# An antibody Fv against nitrogen regulatory protein P-II

Target, bacterial nitrogen regulatory protein P-II: MKKLEIIIQPEKLEALKTILDASNVSGIMISNIMGYGNQKGHKQFYRGAEYSVNLLPKIKVETVVEPEVAEPLIRKIVEEIKTGAYGDGKIFVYEVQDAVRIRTGERGSAAL

Starting Fv: VH: QVELVQSGAEVKKPGESLKISCKGSGYTDETFYIGWVRQAPGKGLEWMGIIRPSDSNTRYSPSFQGQVTISADKSISTAYLQWSSLKASDTAMYYCATRDKYTMALAYWGQGTLVTVSS VL: DIALTQPASVSGSPGQSITISCTGTSSDVLSKTWLSWYQQHPGKAPKLMIYDFNKRPSGVSNRFSGSKSGNTASLTISGLQAEDEADYYCSSGLMMQRIFVFGGGTKLTVL

Predicted complex (target, then binder):
């Protein structure tokens, strides 16, 4: 099984949810997070001084999918979400050794 | 390129058992699956079921659930379609097929195995 | 359950463009799935012509194109040639359920 950890700009959340729904993903986890880094083109002014904004709000979406679903889904997410600009986000892909449904004790694919 | 090579044509009588094969590559890859497709003479394509050989996770079409057994032996890169008791209505061409890594579409097809069941 | 409906036959003359339709039985089924088109000549295995509604595999002529509008997918063949005479199938599936379904097939006759 593969876990997708998808980091996007907040305004892309609805587009991402549409893609995930269209792929029949059974469950997702959504978190508000702050990203830290050197992000080009982000500047603010305070009392006449220019400041770089290095801490920006992002959305983290996590889901676990079958191995064969991961690449097709990643391709669709990238195709639909990207703008070509910095800050479009990242997808981290993790191996998931096992999953357990708490209610039934079902394991692996049966727990999804 | 993936190449799928199926076993040769079979002529059988009703009530006999049969196991046909599909040999290829990628059977240890967890993203890989083999689908079985039936085509009765003069008819369209019918999806029968699918197997992920890496862990033998299998799904059957409702029309074929309990009618056939789909299995695989990843150590010899081979998937199987098996009947315990053939019927004349099992006369058809049987294809195995698989996808490439990036799509759910069946990009690679075996040459087909013609199964003829007659008295 | 998903099901796909195709016309039984279509025909065209060499050089013309023709379109084969594939319609889902539920009003939104194609918005929630994947769709591909296969060509099958008599006695041969099917060949993937279009995947993901409108994408061509390597080695497929650009005379073949795919589109979707609402709950109907279309395969368009431009510059129709004699060798295009074959059966054409659309196919879809439920990604997480590992299920595929085929349309009933469309016989293309080149006049």
């Amino acid at each position: 099984m593969k876990k997708l950890e998808i980091i996007i700009q907040p305004e892309k959340l609805e587009a991402l949810k549409t893609i995930l729904d269209a792929s029949n993903v059974s469950g997702i986890m959504i978190s508000n997070i702050m990203g830290y880094g050197n992000q080009k083109g982000h500047k603010q002014f305070y009392r006449g001084a220019e400041y770089s904004v290095n801490l920006l709000p992002k959305i983290k979406v996590e889901t676990v999918v079958e191995p064969e679903v991961a690449e097709p889904l990643i391709r669709k997410i990238v195709e639909e979400i990207k703008t070509g600009a910095y800050g479009d986000g990242k997808i981290f892909v993790y191996e998931v050794q096992d999953a357990v449904r708490i209610r039934t004790g079902e394991r692996g694919s049966a727990a999804l | 390129q993936v190449e799928l090579v199926q076993s040769g044509a079979e002529v059988k009588k009703p009530g006999e058992s049969l196991k046909i094969s599909c040999k290829g590559s990628g059977y240890t890859d967890e993203t890989f699956y083999i689908g079985w497709v039936r085509q009765a003479p003069g008819k369209g394509l019918e999806w029968m079921g699918i197997i992920r050989p890496s862990d033998s996770n299998t799904r059957y079409s409702p029309s074929f659930q309990g009618q056939v057994t789909i299995s695989a032996d990843k150590s010899i890169s081979t998937a199987y379609l098996q009947w315990s008791s053939l019927k004349a209505s099992d006369t058809a061409m049987y294809y195995c097929a698989t996808r490439d890594k990036y799509t759910m579409a069946l990009a690679y097809w075996g040459q087909g195995t013609l199964v003829t069941v007659s008295s | 359950d998903i099901a796909l409906t195709q016309p039984a036959s279509v025909s065209g003359s060499p050089g013309q463009s023709i379109t084969i339709s594939c319609t889902g039985t539920s009003s939104d089924v194609l918005s929630k799935t994947w769709l591909s088109w296969y060509q099958q000549h008599p006695g041969k295995a099917p060949k993937l012509m279009i995947y993901d509604f409108n994408k061509r595999p390597s080695g497929v002529s650009n005379r073949f194109s795919g589109s979707k509008s609402g709950n109907t997918a279309s395969l368009t063949i431009s510059g129709l040639q004699a060798e295009d005479e074959a059966d054409y199938y659309c196919s879809s599936g439920l990604m997480m359920q590992r299920i595929f379904v085929f349309g009933g097939g469309t016989k293309l006759t080149v006049l």

The site on the target combines several kinds of surface. Glu66 and Glu68 form an acidic patch around Pro67, with Lys2 nearby. A helical stretch presents Val69, Glu71, Pro72 and Leu73, followed by Arg75, Lys76 and Glu79. Alongside it, another helix ends at Ala22 and Ser23 and turns into a loop at Asn24.

Binder residues are always marked VH or VL, and unmarked residues belong to the target. Numbering runs sequentially along each chain. All structures and binding outcomes here are computational estimates, and none has been measured. Each variant is made from the current lead, initially the starting Fv, and compared with it.

## 1. VH p.Thr103Gly

VH Thr103, in CDR-H3, only grazes Pro72. Removing its side chain is predicted to be damaging, and the edit is dropped. The variant cannot be placed reliably on the target. With so little direct contact to lose, the cost may come from glycine making the loop more flexible.

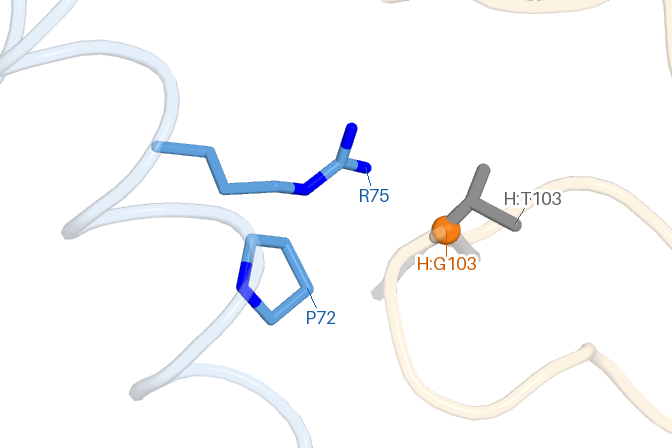
VH p.Thr103Gly near Pro72 and Arg75, with the old side chain in gray, the new residue in orange and target residues in blue. In every panel, a dashed line is a polar contact in that particular model; the description keeps to bonds found in a majority of the models.

## 2. VH p.Arg99Trp

In the same loop, VH Arg99 lies against Glu68 and hydrogen-bonds to its backbone. Tryptophan is predicted to be severely damaging, so arginine stays. No dependable binding geometry emerges. A rigid indole probably cannot reproduce arginine's reach to the backbone, and it brings no positive charge to the acidic patch.

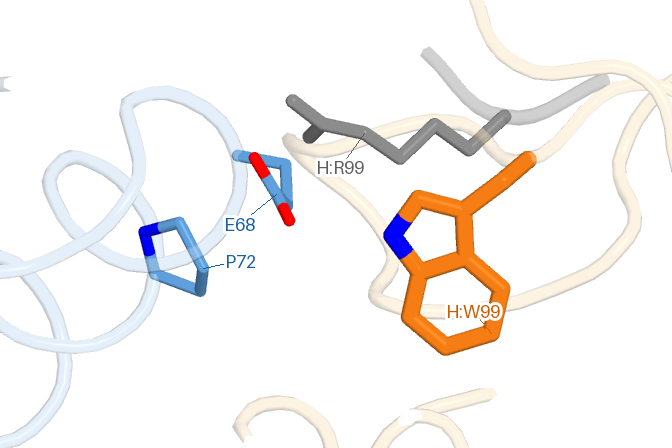
VH p.Arg99Trp with target Glu68 and Pro72.

## 3. VL p.Arg98Asn

VL Arg98 reaches from CDR-L3 to form salt bridges with Glu66 and Glu68. The edit to asparagine is predicted to be highly damaging and is set aside. The new contacts are uncertain, but a short, neutral amide is unlikely to replace a long cation that spans neighbouring carboxylates.

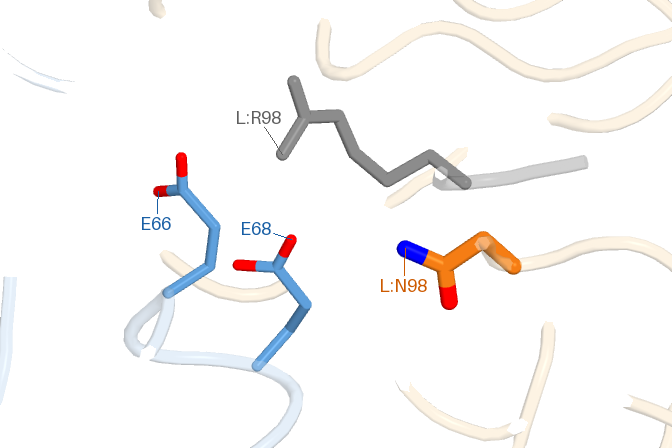
VL p.Arg98Asn with target Glu66 and Glu68.

## 4. VH p.Arg52Glu

VH Arg52, in CDR-H2, also pairs with Glu66 and Glu68. Reversing its charge is predicted to be severely damaging, and the current lead stands. The modelled complex is too uncertain to read, though repulsion is the likely cause, since the edit would put a carboxylate beside the target's own.

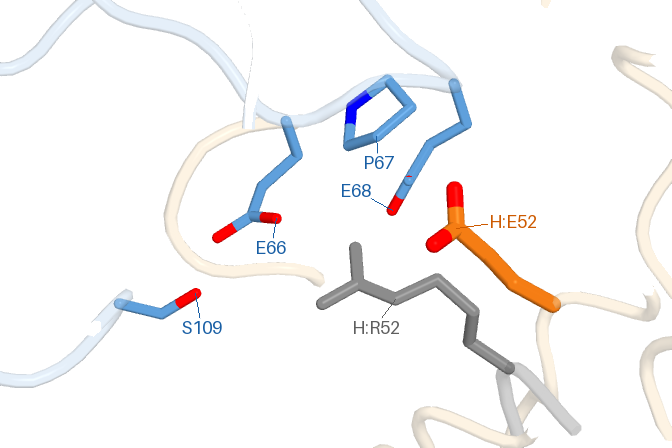
VH p.Arg52Glu with target Glu66, Pro67, Glu68 and Ser109.

## 5. VL p.Met96Leu

VL Met96 of CDR-L3 nestles against Asn24, Val65 and Val69. Leucine is predicted to be damaging here and is not kept. Its placement is unresolved. Both residues are hydrophobic, so shape may be what matters: flexible, unbranched methionine can reach where a forked side chain cannot.

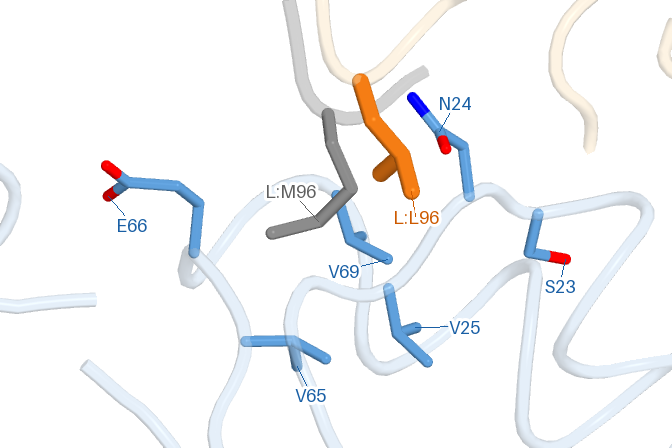
VL p.Met96Leu among target residues including Asn24, Val65 and Val69.

## 6. VL p.Met95Ile

The adjacent VL Met95 rests on Ser23 and Val69. Isoleucine is predicted to be advantageous, and this variant becomes the current lead. VL Ile95 keeps the Val69 contact, and its backbone hydrogen-bonds to Asn24. Elsewhere, VH Met104 now meets Glu68 and Val69, and VL Trp34 meets Ala22. The β-branched side chain may restrain CDR-L3 in a shape that seats both domains more closely.

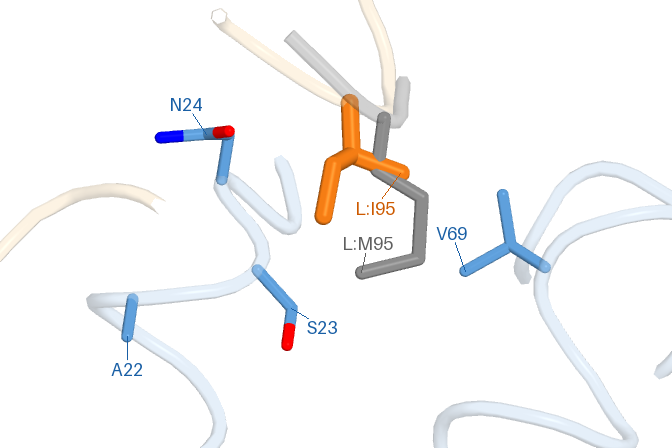
VL p.Met95Ile with target Ala22, Ser23, Asn24 and Val69.

## 7. VL p.Trp34Asp

In the current lead, VL Trp34 of CDR-L1 covers Ala22, Pro72, Leu73 and Lys76 and hydrogen-bonds to Ser23. Replacing it with aspartate is predicted to be damaging, so tryptophan remains. There is no trustworthy model of the new interface. A small, charged group would presumably leave this largely nonpolar surface uncovered.

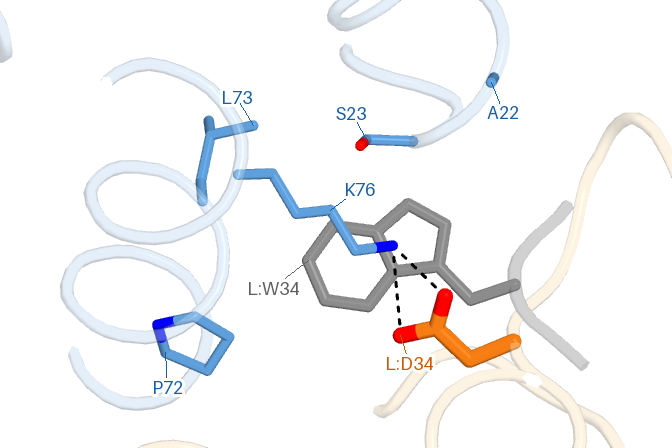
VL p.Trp34Asp with target Ala22, Ser23, Pro72, Leu73 and Lys76.

## 8. VL p.Gly93Thr

VL Gly93, in CDR-L3, has only marginal contact with Asn24. Threonine is predicted to be strongly advantageous and joins VL Ile95 in the current lead. The new residue also does little more than brush Asn24, so its own contacts do not explain the gain. However, VL Gln97 now lies against Asn24, and VL Trp34 shifts its packing from Ala22 to Ser23. Threonine may act indirectly, by steadying the loop.

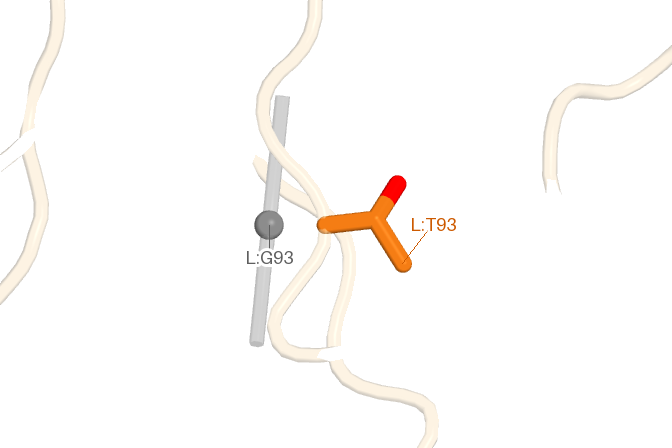
VL p.Gly93Thr, with no target residue close enough to be drawn.

## 9. VH p.Glu30Gln

VH Glu30 of CDR-H1 forms a salt bridge with Lys2 and touches Pro67, but it also sits near the like-charged Glu95. The neutral amide is predicted to be damaging, and glutamate is retained. VH Gln30 makes no persistent target contact, and a hydrogen bond from VH Arg52 to Ser109 disappears. Attraction to Lys2 apparently outweighs repulsion from Glu95.

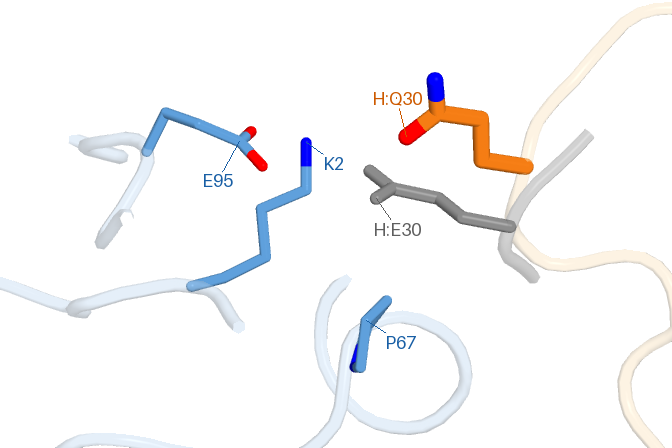
VH p.Glu30Gln with target Lys2, Pro67 and Glu95.

## 10. VL p.Asp52Glu

VL Asp52, in CDR-L2, pairs with Arg75 in the starting Fv, but in the current lead it rests against Lys76 and forms a salt bridge there. Lengthening it to glutamate is predicted to be tolerated, with essentially no change, so the current lead keeps aspartate. The bridge to Lys76 survives, which probably explains the tolerance. Like charges draw closer (VL Glu52 to Glu79, VL Lys55 to Lys76), and Asn24 loses its hydrogen bond from VL Ile95 and its contact with VL Gln97, at no evident net cost.

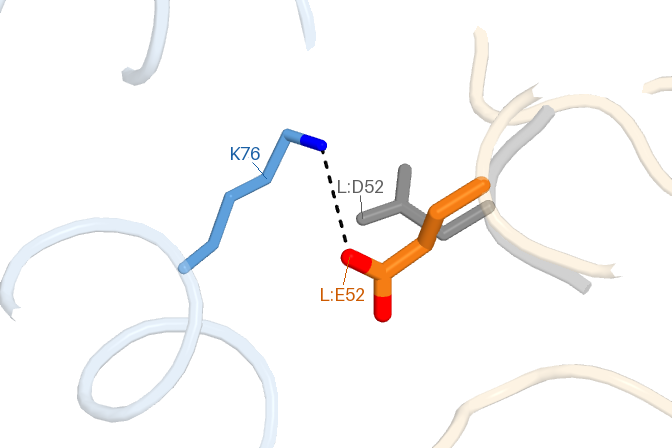
VL p.Asp52Glu with target Lys76.

## 11. VH p.Tyr102Glu

VH Tyr102 of CDR-H3 lies across Glu71 and Arg75. Glutamate in its place is predicted to be severely damaging and is not carried forward. This is despite a salt bridge and a backbone hydrogen bond from VH Glu102 to Arg75, and new polar links from VH Tyr33 and VH Arg99 to Glu68. The aromatic packing is gone, and VH Glu30 leaves Lys2 and Pro67. The added ion pairs seem a poor exchange for the ring's broad surface and the fit it supports.

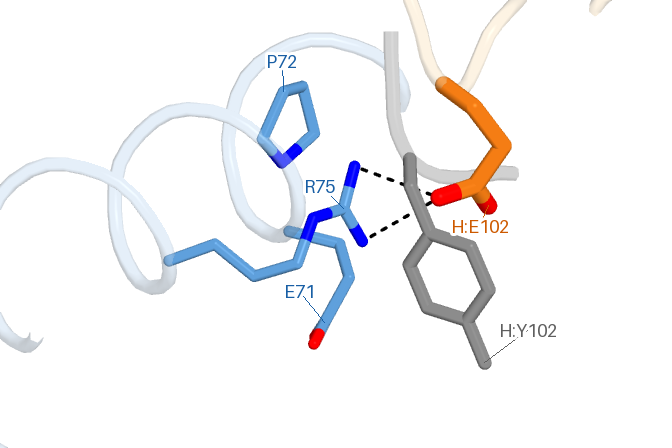
VH p.Tyr102Glu with target Glu71, Pro72 and Arg75.

## 12. VL p.Leu94His

VL Leu94, in CDR-L3, sits against Asn24. The histidine variant is predicted to be damaging, leaving the current lead unchanged. Histidine keeps the contact and adds a hydrogen bond to Asn24, while VL Gln97 loses touch with that residue. The new bond may not repay the cost of taking a polar ring out of water and disturbing the loop.

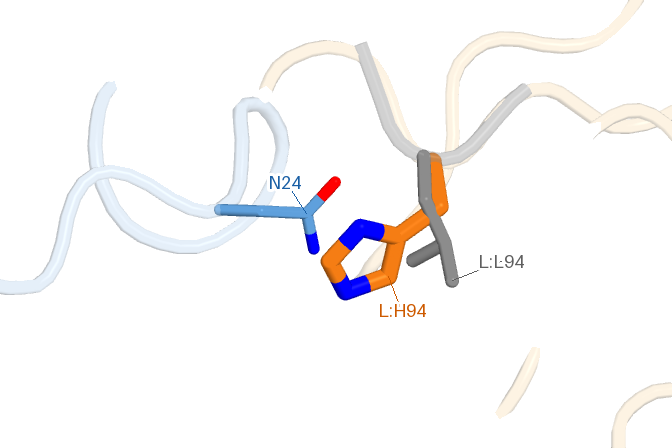
VL p.Leu94His with target Asn24.

## 13. VL p.Asp52Gln

This edit returns to VL Asp52, the salt-bridge partner of Lys76. Glutamine is predicted to be highly damaging, and aspartate again stays. VL Gln52 scarcely reaches Lys76. VH Tyr33 gains a hydrogen bond to Glu68, but VH Glu30 parts from Lys2 and Pro67, and VH Arg52 loses its bond to Ser109. Because the similarly sized glutamate is tolerated, the missing charge is the likeliest cause.

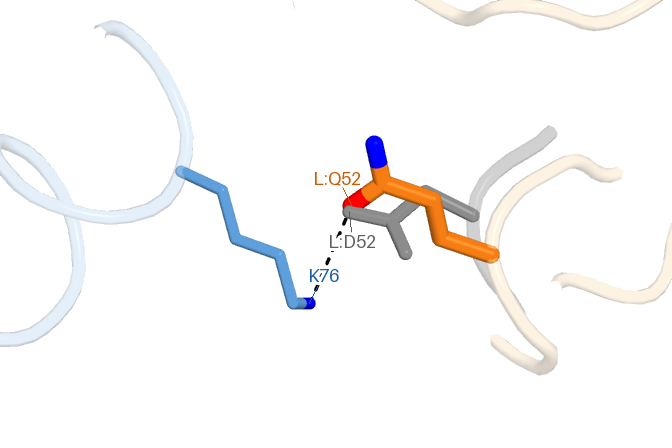
VL p.Asp52Gln with target Lys76.

## 14. VH p.Tyr33Leu

VH Tyr33, in CDR-H1, leans on Glu68. Leucine is predicted to be advantageous, and the edit is kept. VH Leu33 still contacts Glu68, while VH Met104 loses its contact with Val69, so the contacts do not account for the improvement. Possibly the smaller side chain fits more easily beside the arginines that converge on Glu68.

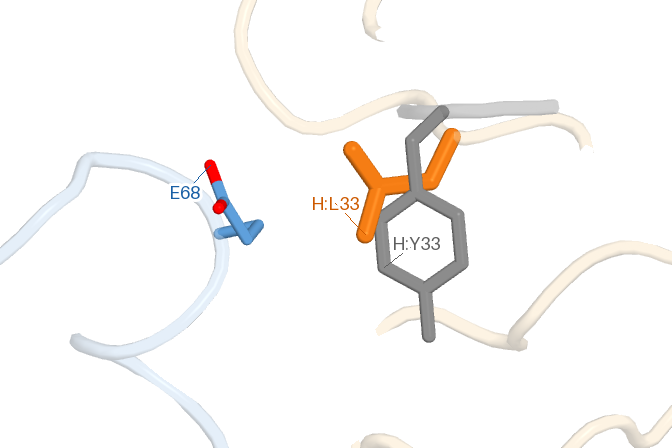
VH p.Tyr33Leu with target Glu68.

## The resulting Fv

The best design of the series carries VL p.Met95Ile, VL p.Gly93Thr and VH p.Tyr33Leu. Together these edits are predicted to be strongly advantageous relative to the starting Fv, and the interface is modelled with confidence.

Final Fv: VH: QVELVQSGAEVKKPGESLKISCKGSGYTDETFLIGWVRQAPGKGLEWMGIIRPSDSNTRYSPSFQGQVTISADKSISTAYLQWSSLKASDTAMYYCATRDKYTMALAYWGQGTLVTVSS VL: DIALTQPASVSGSPGQSITISCTGTSSDVLSKTWLSWYQQHPGKAPKLMIYDFNKRPSGVSNRFSGSKSGNTASLTISGLQAEDEADYYCSSTLIMQRIFVFGGGTKLTVL

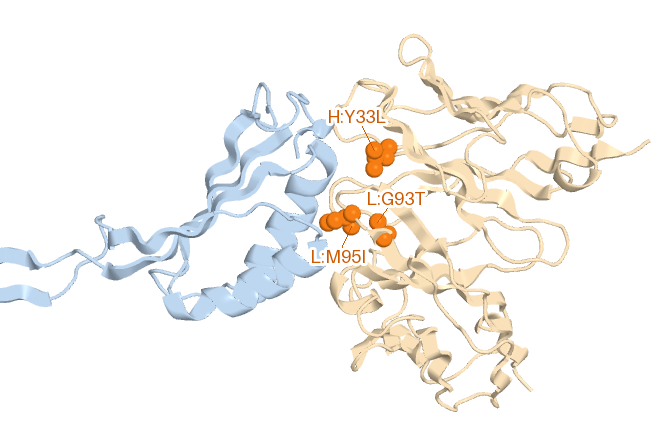
The whole final complex, with the target in pale blue, the binder in pale orange and side chains that differ from the start as orange spheres.

## What this target wants from a binder

The predictions favor charges matched to each part of the site. The acidic patch at Glu66 and Glu68 calls for arginines at VH 52, VH 99 and VL 98. Lys2 calls for glutamate at VH 30, and Lys76 for either aspartate or glutamate at VL 52.

For packing, they favor aromatic rings over the helix, with tryptophan at VL 34 and tyrosine at VH 102, but leucine over tyrosine at VH 33. Around Ser23, Asn24 and Val69, they favor a hydrophobic run of VL Leu94, VL Ile95 and VL Met96, preceded by threonine at VL 93.

They argue against neutralizing or reversing the paired charges, trading VL Trp34 or VH Tyr102 for an acid, and placing glycine at VL 93 or VH 103. Even the conservative leucine at VL 96 is disfavored. An added hydrogen bond or salt bridge does not ensure better predicted binding when contacts elsewhere are lost.